# Mutating a minibinder against a DinB family protein

Target, a DinB family protein from Actinomycetota: MLDPTITAAREIIEESIEGMRGAIAGLPADALNWRPAGEGTNPIAVLAVHAMHSTRSWLAVATGGPLPDRDRDAEFRTVVADPRELWETVDRLAADCSGLLRTEDAFEPGTMRESHSRASSGRAEIVSGAWALLHAVEHLREHMGHAQLTRQLWDQREG

Starting binder, 65 residues: MSKEDIIEQAVWLLRMPGFFRSPQLRKTILVVLKDPELREALRKALVERGIDPRIIDEIIEEDEQ

Predicted complex (target, then binder):
């Protein structure tokens, strides 16, 4: 039996990915790119792409794997022309996350690991595997909830 | 109507530890707060859950800076 903490994190992450899929389900491109308050807000497409890339990156840190190539700035410039492209991106990153969560031998919560995703200064930061795992959970759930609210606001516009 | 869903989601997000570090999320909450009906429903929901409703005023004040 795996460590209960790893098992709980996997379940919460999988549930959160399903919540993100629910937020994007059935929406046309204009809804996915809609900014509720203009440039000061992120649309669902940005929230989903950023959240999924960030989750995969933090899980790689938590499991000791190589850090994936990532252009964080490009994530925030996401514009979706075809909603199927967004679905495919989420599905691909979700599969990557699931694979990382099954790497039980590499997950050592006390191990200090290098990370690039926290370093706005461009320098690597060192965090524990436990911190990386818990941060992945926190960050994903926050962005999931943000995407769900944005969809609810879009849906209310139609009423 | 999904107004109850909006309020439940807003309360959930306000309880997230990272809420105060996310200007983008705060601006999305401000969209909710601009609707007087949703604002009052959110205030009531916070009170019912034992959350200080003055967080609403703080969010509005920070946006004005």

The site is a helical stretch of the target from E138 to Q156, together with loop residues P36, A37 and G40 to N42. The binder meets it mainly through helices 1 and 3. All structures and effects here are model predictions, and none has been tested experimentally. Each variant is compared with its parent, the best design so far.

## I29E and D35N

The mutations are I to E at position 29, which grazes target L149, and D to N at position 35, off the interface. Against the parent, predicted binding is much weaker, and no reliable complex emerges. A charge beside a leucine may be costly, though neither mutation is isolated.

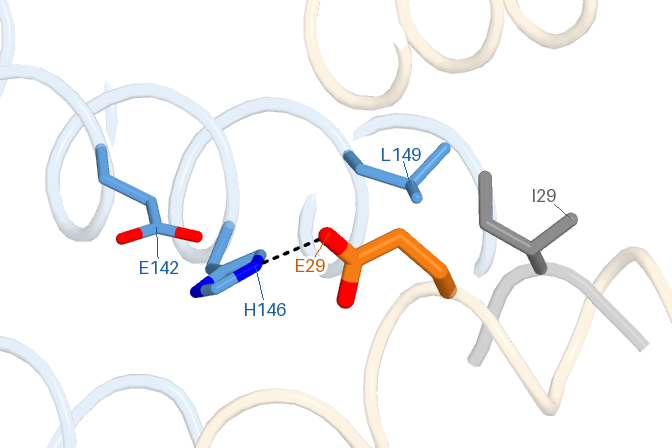
I29E near target E142, H146 and L149, with the old side chain gray, the new one orange and target residues blue. Only one of the repeated predictions is pictured each time, with dashes for its possible hydrogen bonds; only those that persist from model to model count as bonds in the text.

## I6V, S22T and L38F

I to V at position 6 shortens a side chain lying against target Q152 and Q156. It comes with S to T at 22, near target E142, and L to F at 38, which has no stable contact. The modelled association weakens. V6 keeps only Q152, F38 reaches Q156, and binder Q9 loses its hydrogen bond to target Q148. These losses may outweigh the added contacts.

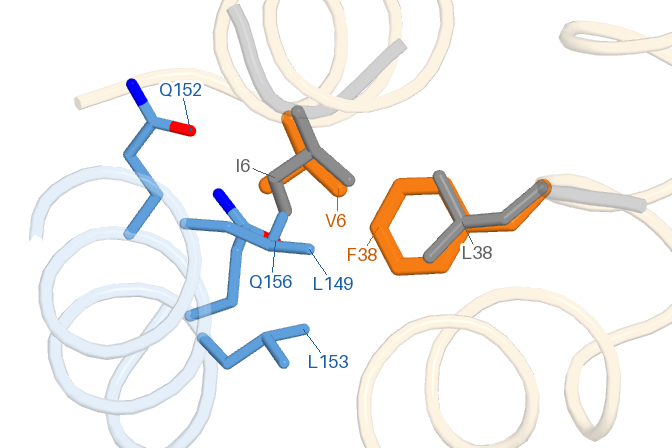
I6V and L38F with target L149, Q152, L153 and Q156.

## Q9S and I29V

Q to S at position 9 replaces a residue that touches target G145, Q148, L149 and Q152 and hydrogen-bonds to Q148. I to V at 29 trims the side chain near target L149. The prediction is a gain in affinity, and this variant becomes the parent. S9 rests against L149 and hydrogen-bonds to Q152, while V29 still grazes L149. A small polar residue may fit more easily against the target helix, but V29 could also contribute.

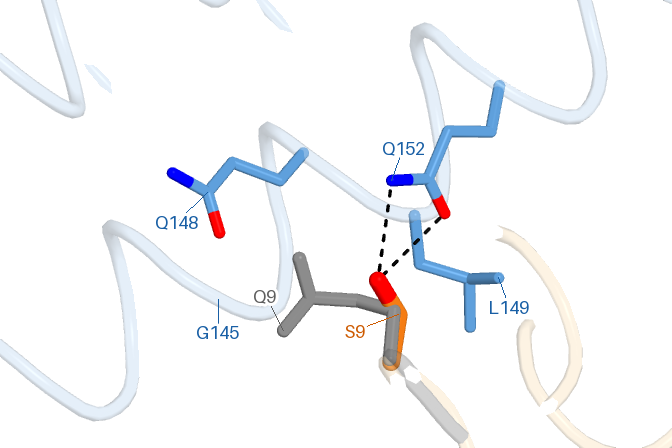
Q9S with target G145, Q148, L149 and Q152.

## Q24E

Q to E at position 24 alters a side chain that hydrogen-bonds to the backbone of target G40, T41 and N42. Predicted binding is about equivalent to the parent's, so the parent stays. E24, whose carboxylate cannot donate hydrogen bonds, keeps only a contact with N42. The lost bonds apparently contribute little.

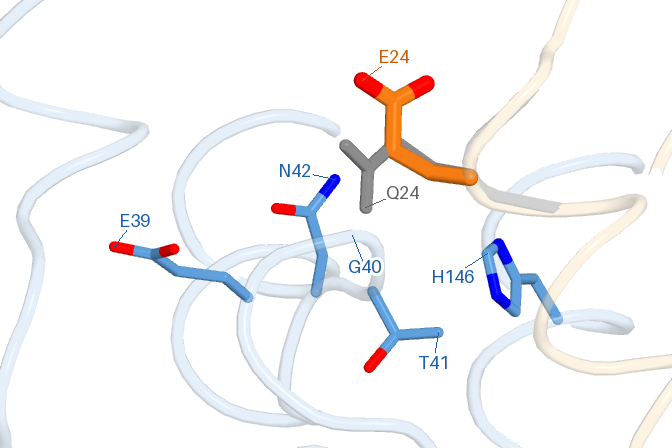
Q24E beside the target loop from E39 to N42.

## M1Q and T28Y

M to Q at position 1 changes a residue touching target Q152 and D155. T to Y at 28 replaces one that hydrogen-bonds to target H146 and nestles against it and L149. The computed association weakens sharply, leaving no trustworthy pose. Tyrosine is probably too large for the space threonine fills.

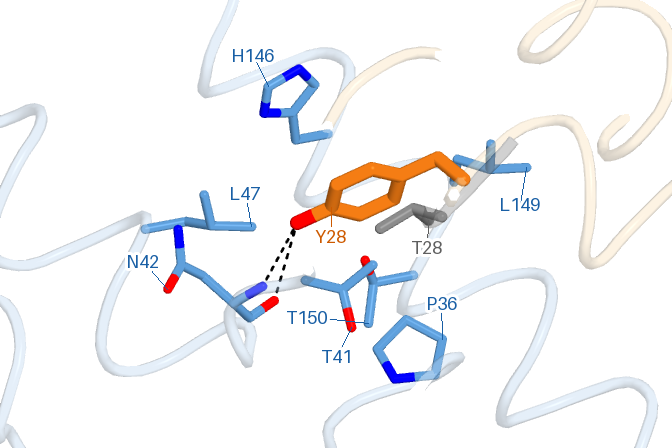
T28Y with target T41, N42, H146, L149 and T150.

## I6V and L25A

I to V at position 6, against target Q152 and Q156, is paired with L to A at 25, against target E142 and H146. A large loss in affinity is predicted. V6 keeps its partners, but A25 only brushes H146, and binder L13 slips off target G145 and L149. The earlier V6 variant loses less, which suggests that removing leucine's bulk undermines the central packing.

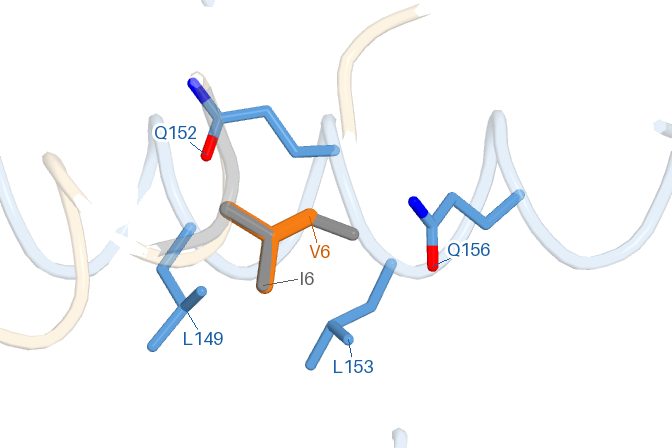
I6V with target L149, Q152, L153 and Q156.

## M1Q, L33A and V47I

M to Q at position 1, beside target Q152 and D155, comes with L to A at 33 and V to I at 47, both off the interface. Predicted binding is stronger than the parent's, and all three mutations carry forward. None of the new residues holds a contact, although the backbone of binder G18 gains a hydrogen bond to target E142. The contacts do not clearly explain the gain. Q1 is evidently tolerated, which points to T28Y in the earlier pairing.

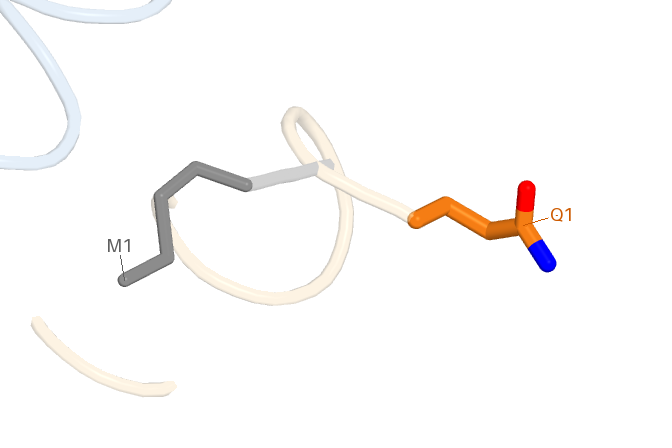
M1Q, with the old binder laid onto the new pose and no target residue close enough to draw.

## L13Y and V31K

L to Y at position 13 enlarges a residue seated on target G145, H146 and L149. V to K at 31 puts a charge where valine meets target P36 and L153. The modelled association weakens greatly, and the binder cannot be placed with confidence. Crowding at 13 or a charge on the nonpolar patch could each be responsible.

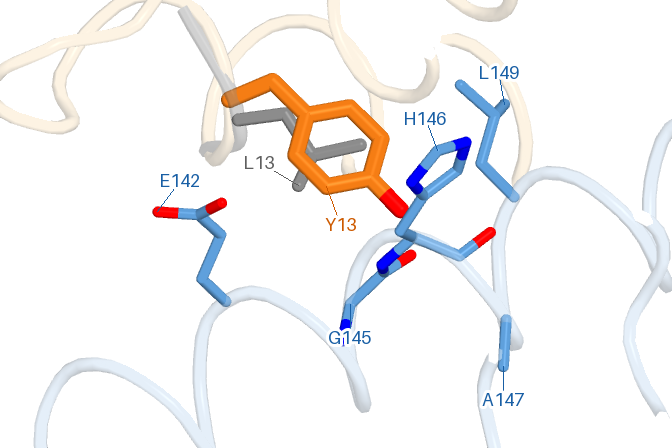
L13Y near target G145, H146 and L149, with the variant laid onto the earlier design's pose.

## K3E and M16S

The mutations are K to E at position 3, which skims target Q156, and M to S at 16, which leans on target E142. Predicted affinity is essentially unchanged, and the parent stays. Both new residues touch those partners only lightly, so these positions seem peripheral.

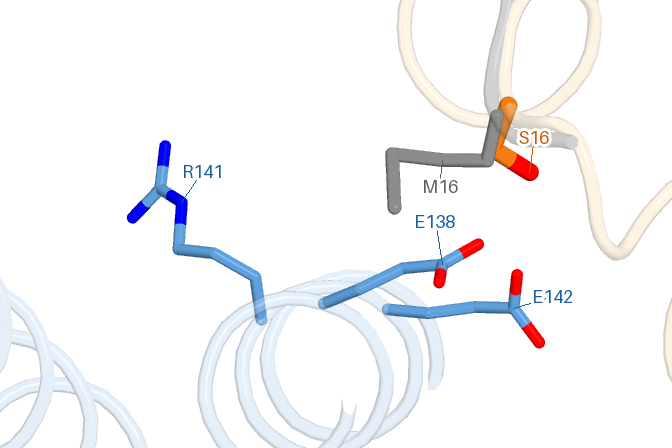
M16S with target E138, R141 and E142.

## I6L, R21A and V31Y

I to L at position 6 reshapes a residue against target Q152, L153 and Q156. R to A at 21 removes the arginine salt-bridged to target E138, and V to Y at 31 enlarges the residue on target P36 and L153. Computed binding is far weaker than the parent's. L6 adds target L149 and Y31 adds target W34, but the salt bridge is gone and binder L25 leaves target E142. The extra contacts apparently cannot offset those losses.

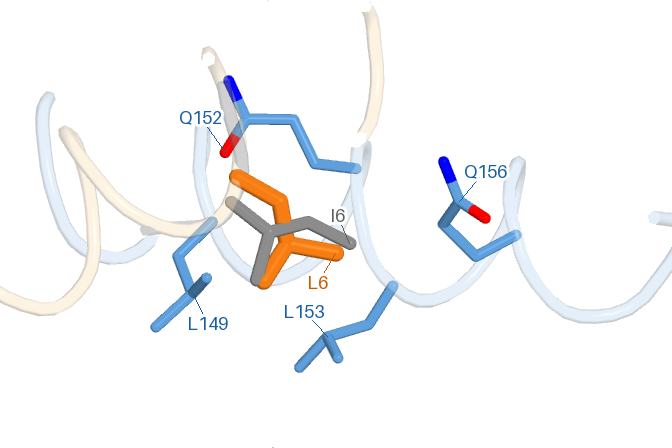
I6L with target L149, Q152, L153 and Q156.

## L13Q and K27Y

L to Q at position 13 makes the contact with target G145, H146 and L149 polar. K to Y at 27 places a ring by target G40. The predicted association falls steeply, with no dependable pose. As with L13Y, losing a well-fitted leucine is a plausible cause, though the partner mutation may share in it.

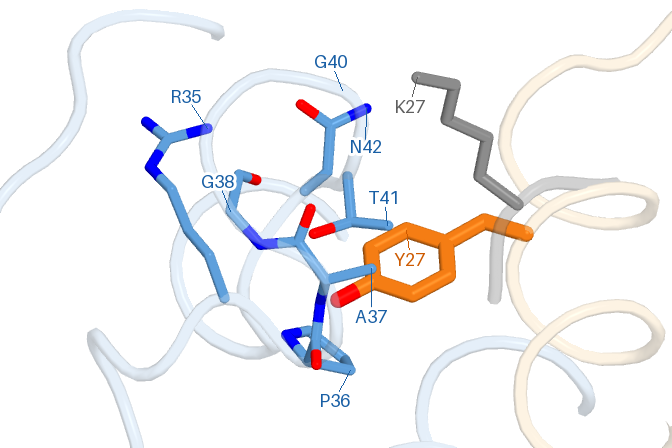
K27Y near target P36, A37 and G40, with the variant laid onto the earlier design's pose.

## K27I and V29E

K to I at position 27, against target G40, joins V to E at 29, at the edge of target L149. The model predicts a large loss in affinity and cannot settle on a complex. Both E29 variants end this way, hinting that the position needs a nonpolar residue, perhaps for the binder's own fold. The effect of I27 remains unresolved.

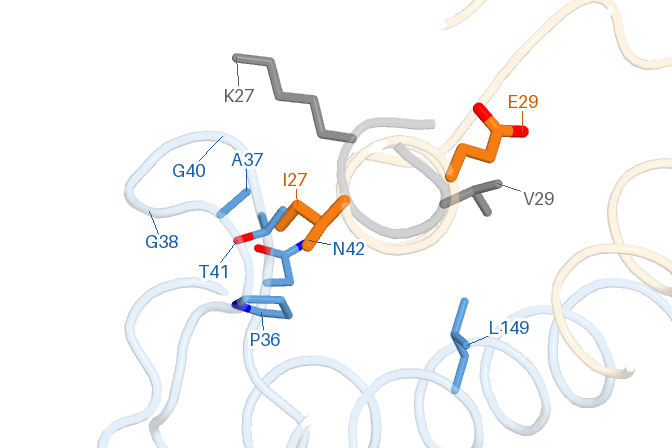
K27I and V29E near target G40 and L149, with the variant laid onto the earlier design's pose.

## W12F

W to F at position 12 shrinks the ring lying over target R141, E142 and G145. Predicted binding is stronger, and this variant becomes the parent. F12 keeps R141 and G145 and trades E142 for M144. With only one mutation, the credit is clear. The smaller ring probably sits better over the glycine while reaching a nonpolar methionine.

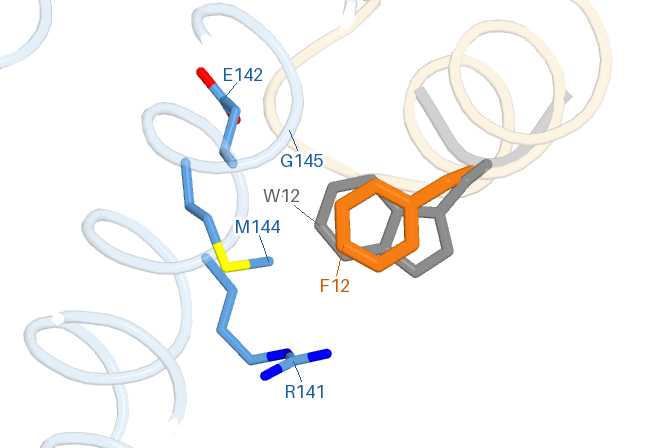
W12F with target R141, E142, M144 and G145.

## I6S, V29L and V31W

The mutations are I to S at position 6, against target Q152 and Q156; V to L at 29, near target L149; and V to W at 31, on target P36 and L153. The modelled association weakens greatly. S6 hydrogen-bonds to Q156, L29 still grazes L149, and W31 spreads to target W34 and A37. Binder R21 loses its salt bridge and binder L25 leaves target E142, echoing the Y31 variant. A large ring here may lever the binder out of position.

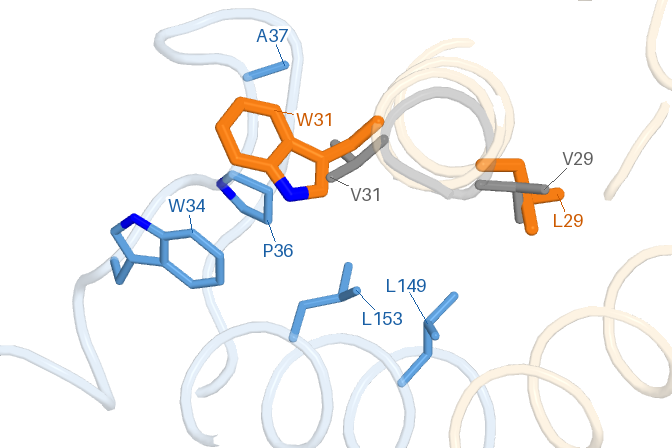
V31W and V29L with target W34, P36, A37, L149 and L153.

## K3E, M16S and E64R

K to E at position 3 and E to R at 64, both without lasting contacts, accompany M to S at 16, against target E138 and E142. No real change in affinity is predicted, and the parent stays. S16 hydrogen-bonds to E142, perhaps compensating for the lost methionine packing.

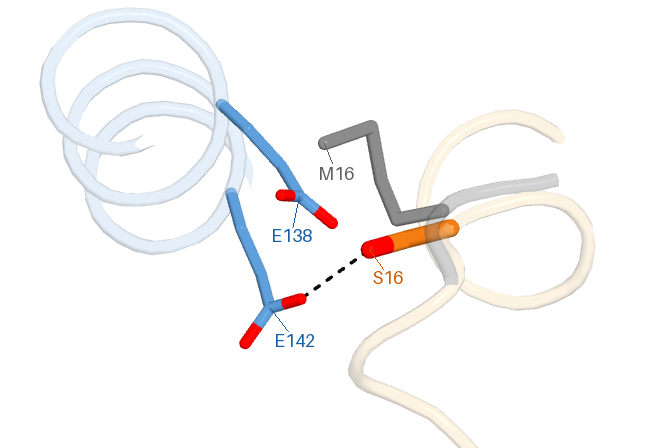
M16S with target E138 and E142.

## I6T and Q24Y

I to T at position 6, against target Q152 and Q156, comes with Q to Y at 24, now only loosely near target G40 to N42 and H146. Computed binding is weaker than the parent's. T6 hydrogen-bonds to Q156, and Y24 lies along the loop. The polar bond may be a poor substitute for isoleucine's packing, though Y24 could also cost something.

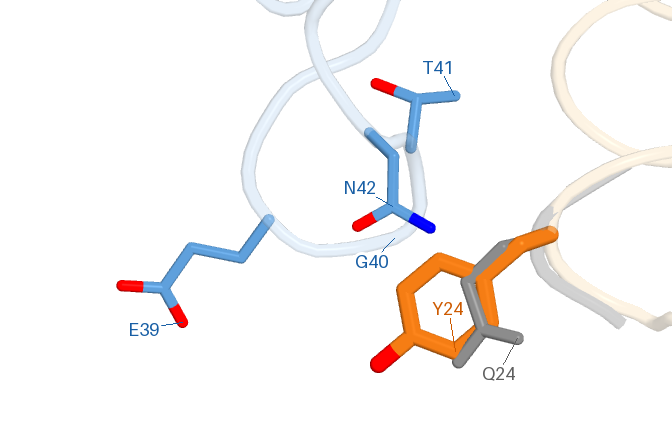
Q24Y beside target E39, G40, T41 and N42.

## G18R, Q24Y and V32I

G to R at position 18 adds a side chain near target E138 and E142. It comes with Q to Y at 24, by the target loop, and V to I at 32, on target L149. The predicted association weakens sharply. R18 forms a salt bridge with E142, Y24 again lines the loop, and I32 keeps L149, while binder P17 loses target E138. These contacts do not explain so large a loss; the binder's backbone may need glycine's flexibility.

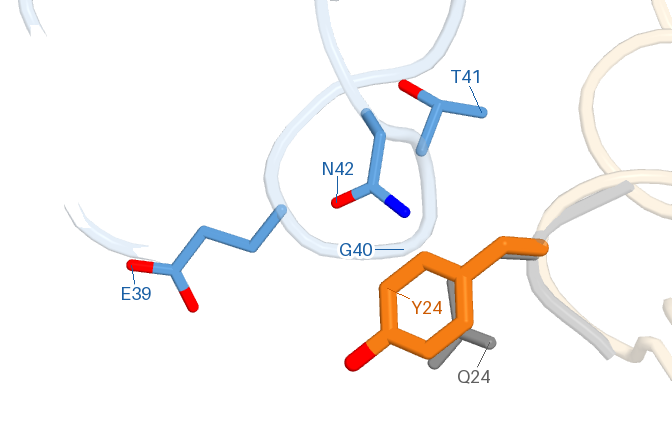
Q24Y against the target loop from E39 to N42.

## What the predictions favor

The best design is the W12F variant, which also carries M1Q, Q9S, I29V, L33A and V47I. Its interface is modelled with confidence, and its predicted binding is far stronger than the starting binder's.

Final binder: QSKEDIIESAVFLLRMPGFFRSPQLRKTVLVVAKDPELREALRKALIERGIDPRIIDEIIEEDEQ

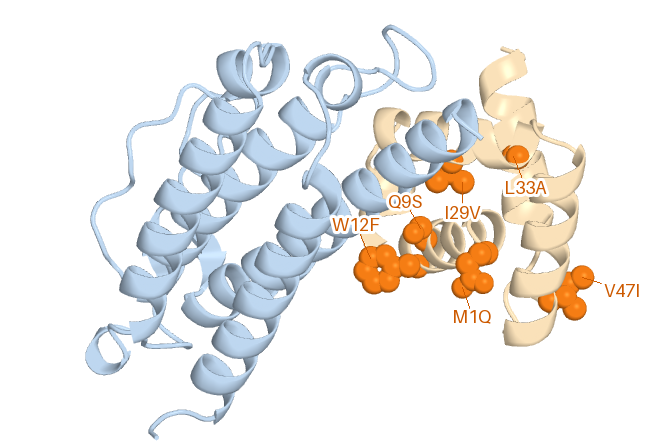
The final complex, with the target pale blue, the binder pale orange and side chains that differ from the start as orange spheres.

The predictions favor close-fitting, mostly nonpolar side chains along the target helix. Binder F12 covers target R141, M144 and G145, and binder L13 and L25 enclose the region from target E142 to L149. Binder V31 suits target P36 and L153, and binder I6 lies against target Q152 and Q156. The polar anchors are binder S9 to target Q152, binder T28 to target H146, and binder R21 to target E138. Binder positions 3, 16 and 64 appear permissive, and 24 accepts glutamate.

The changes to avoid are large rings at binder positions 13, 28 and 31, charge at 29 or 31, a polar residue at 13, smaller residues at 6 or 25, and probably the loss of G18 or R21. These cautions are inferences from combined mutations. Throughout, added contacts do not ensure better predicted binding, especially when the existing ones are disturbed.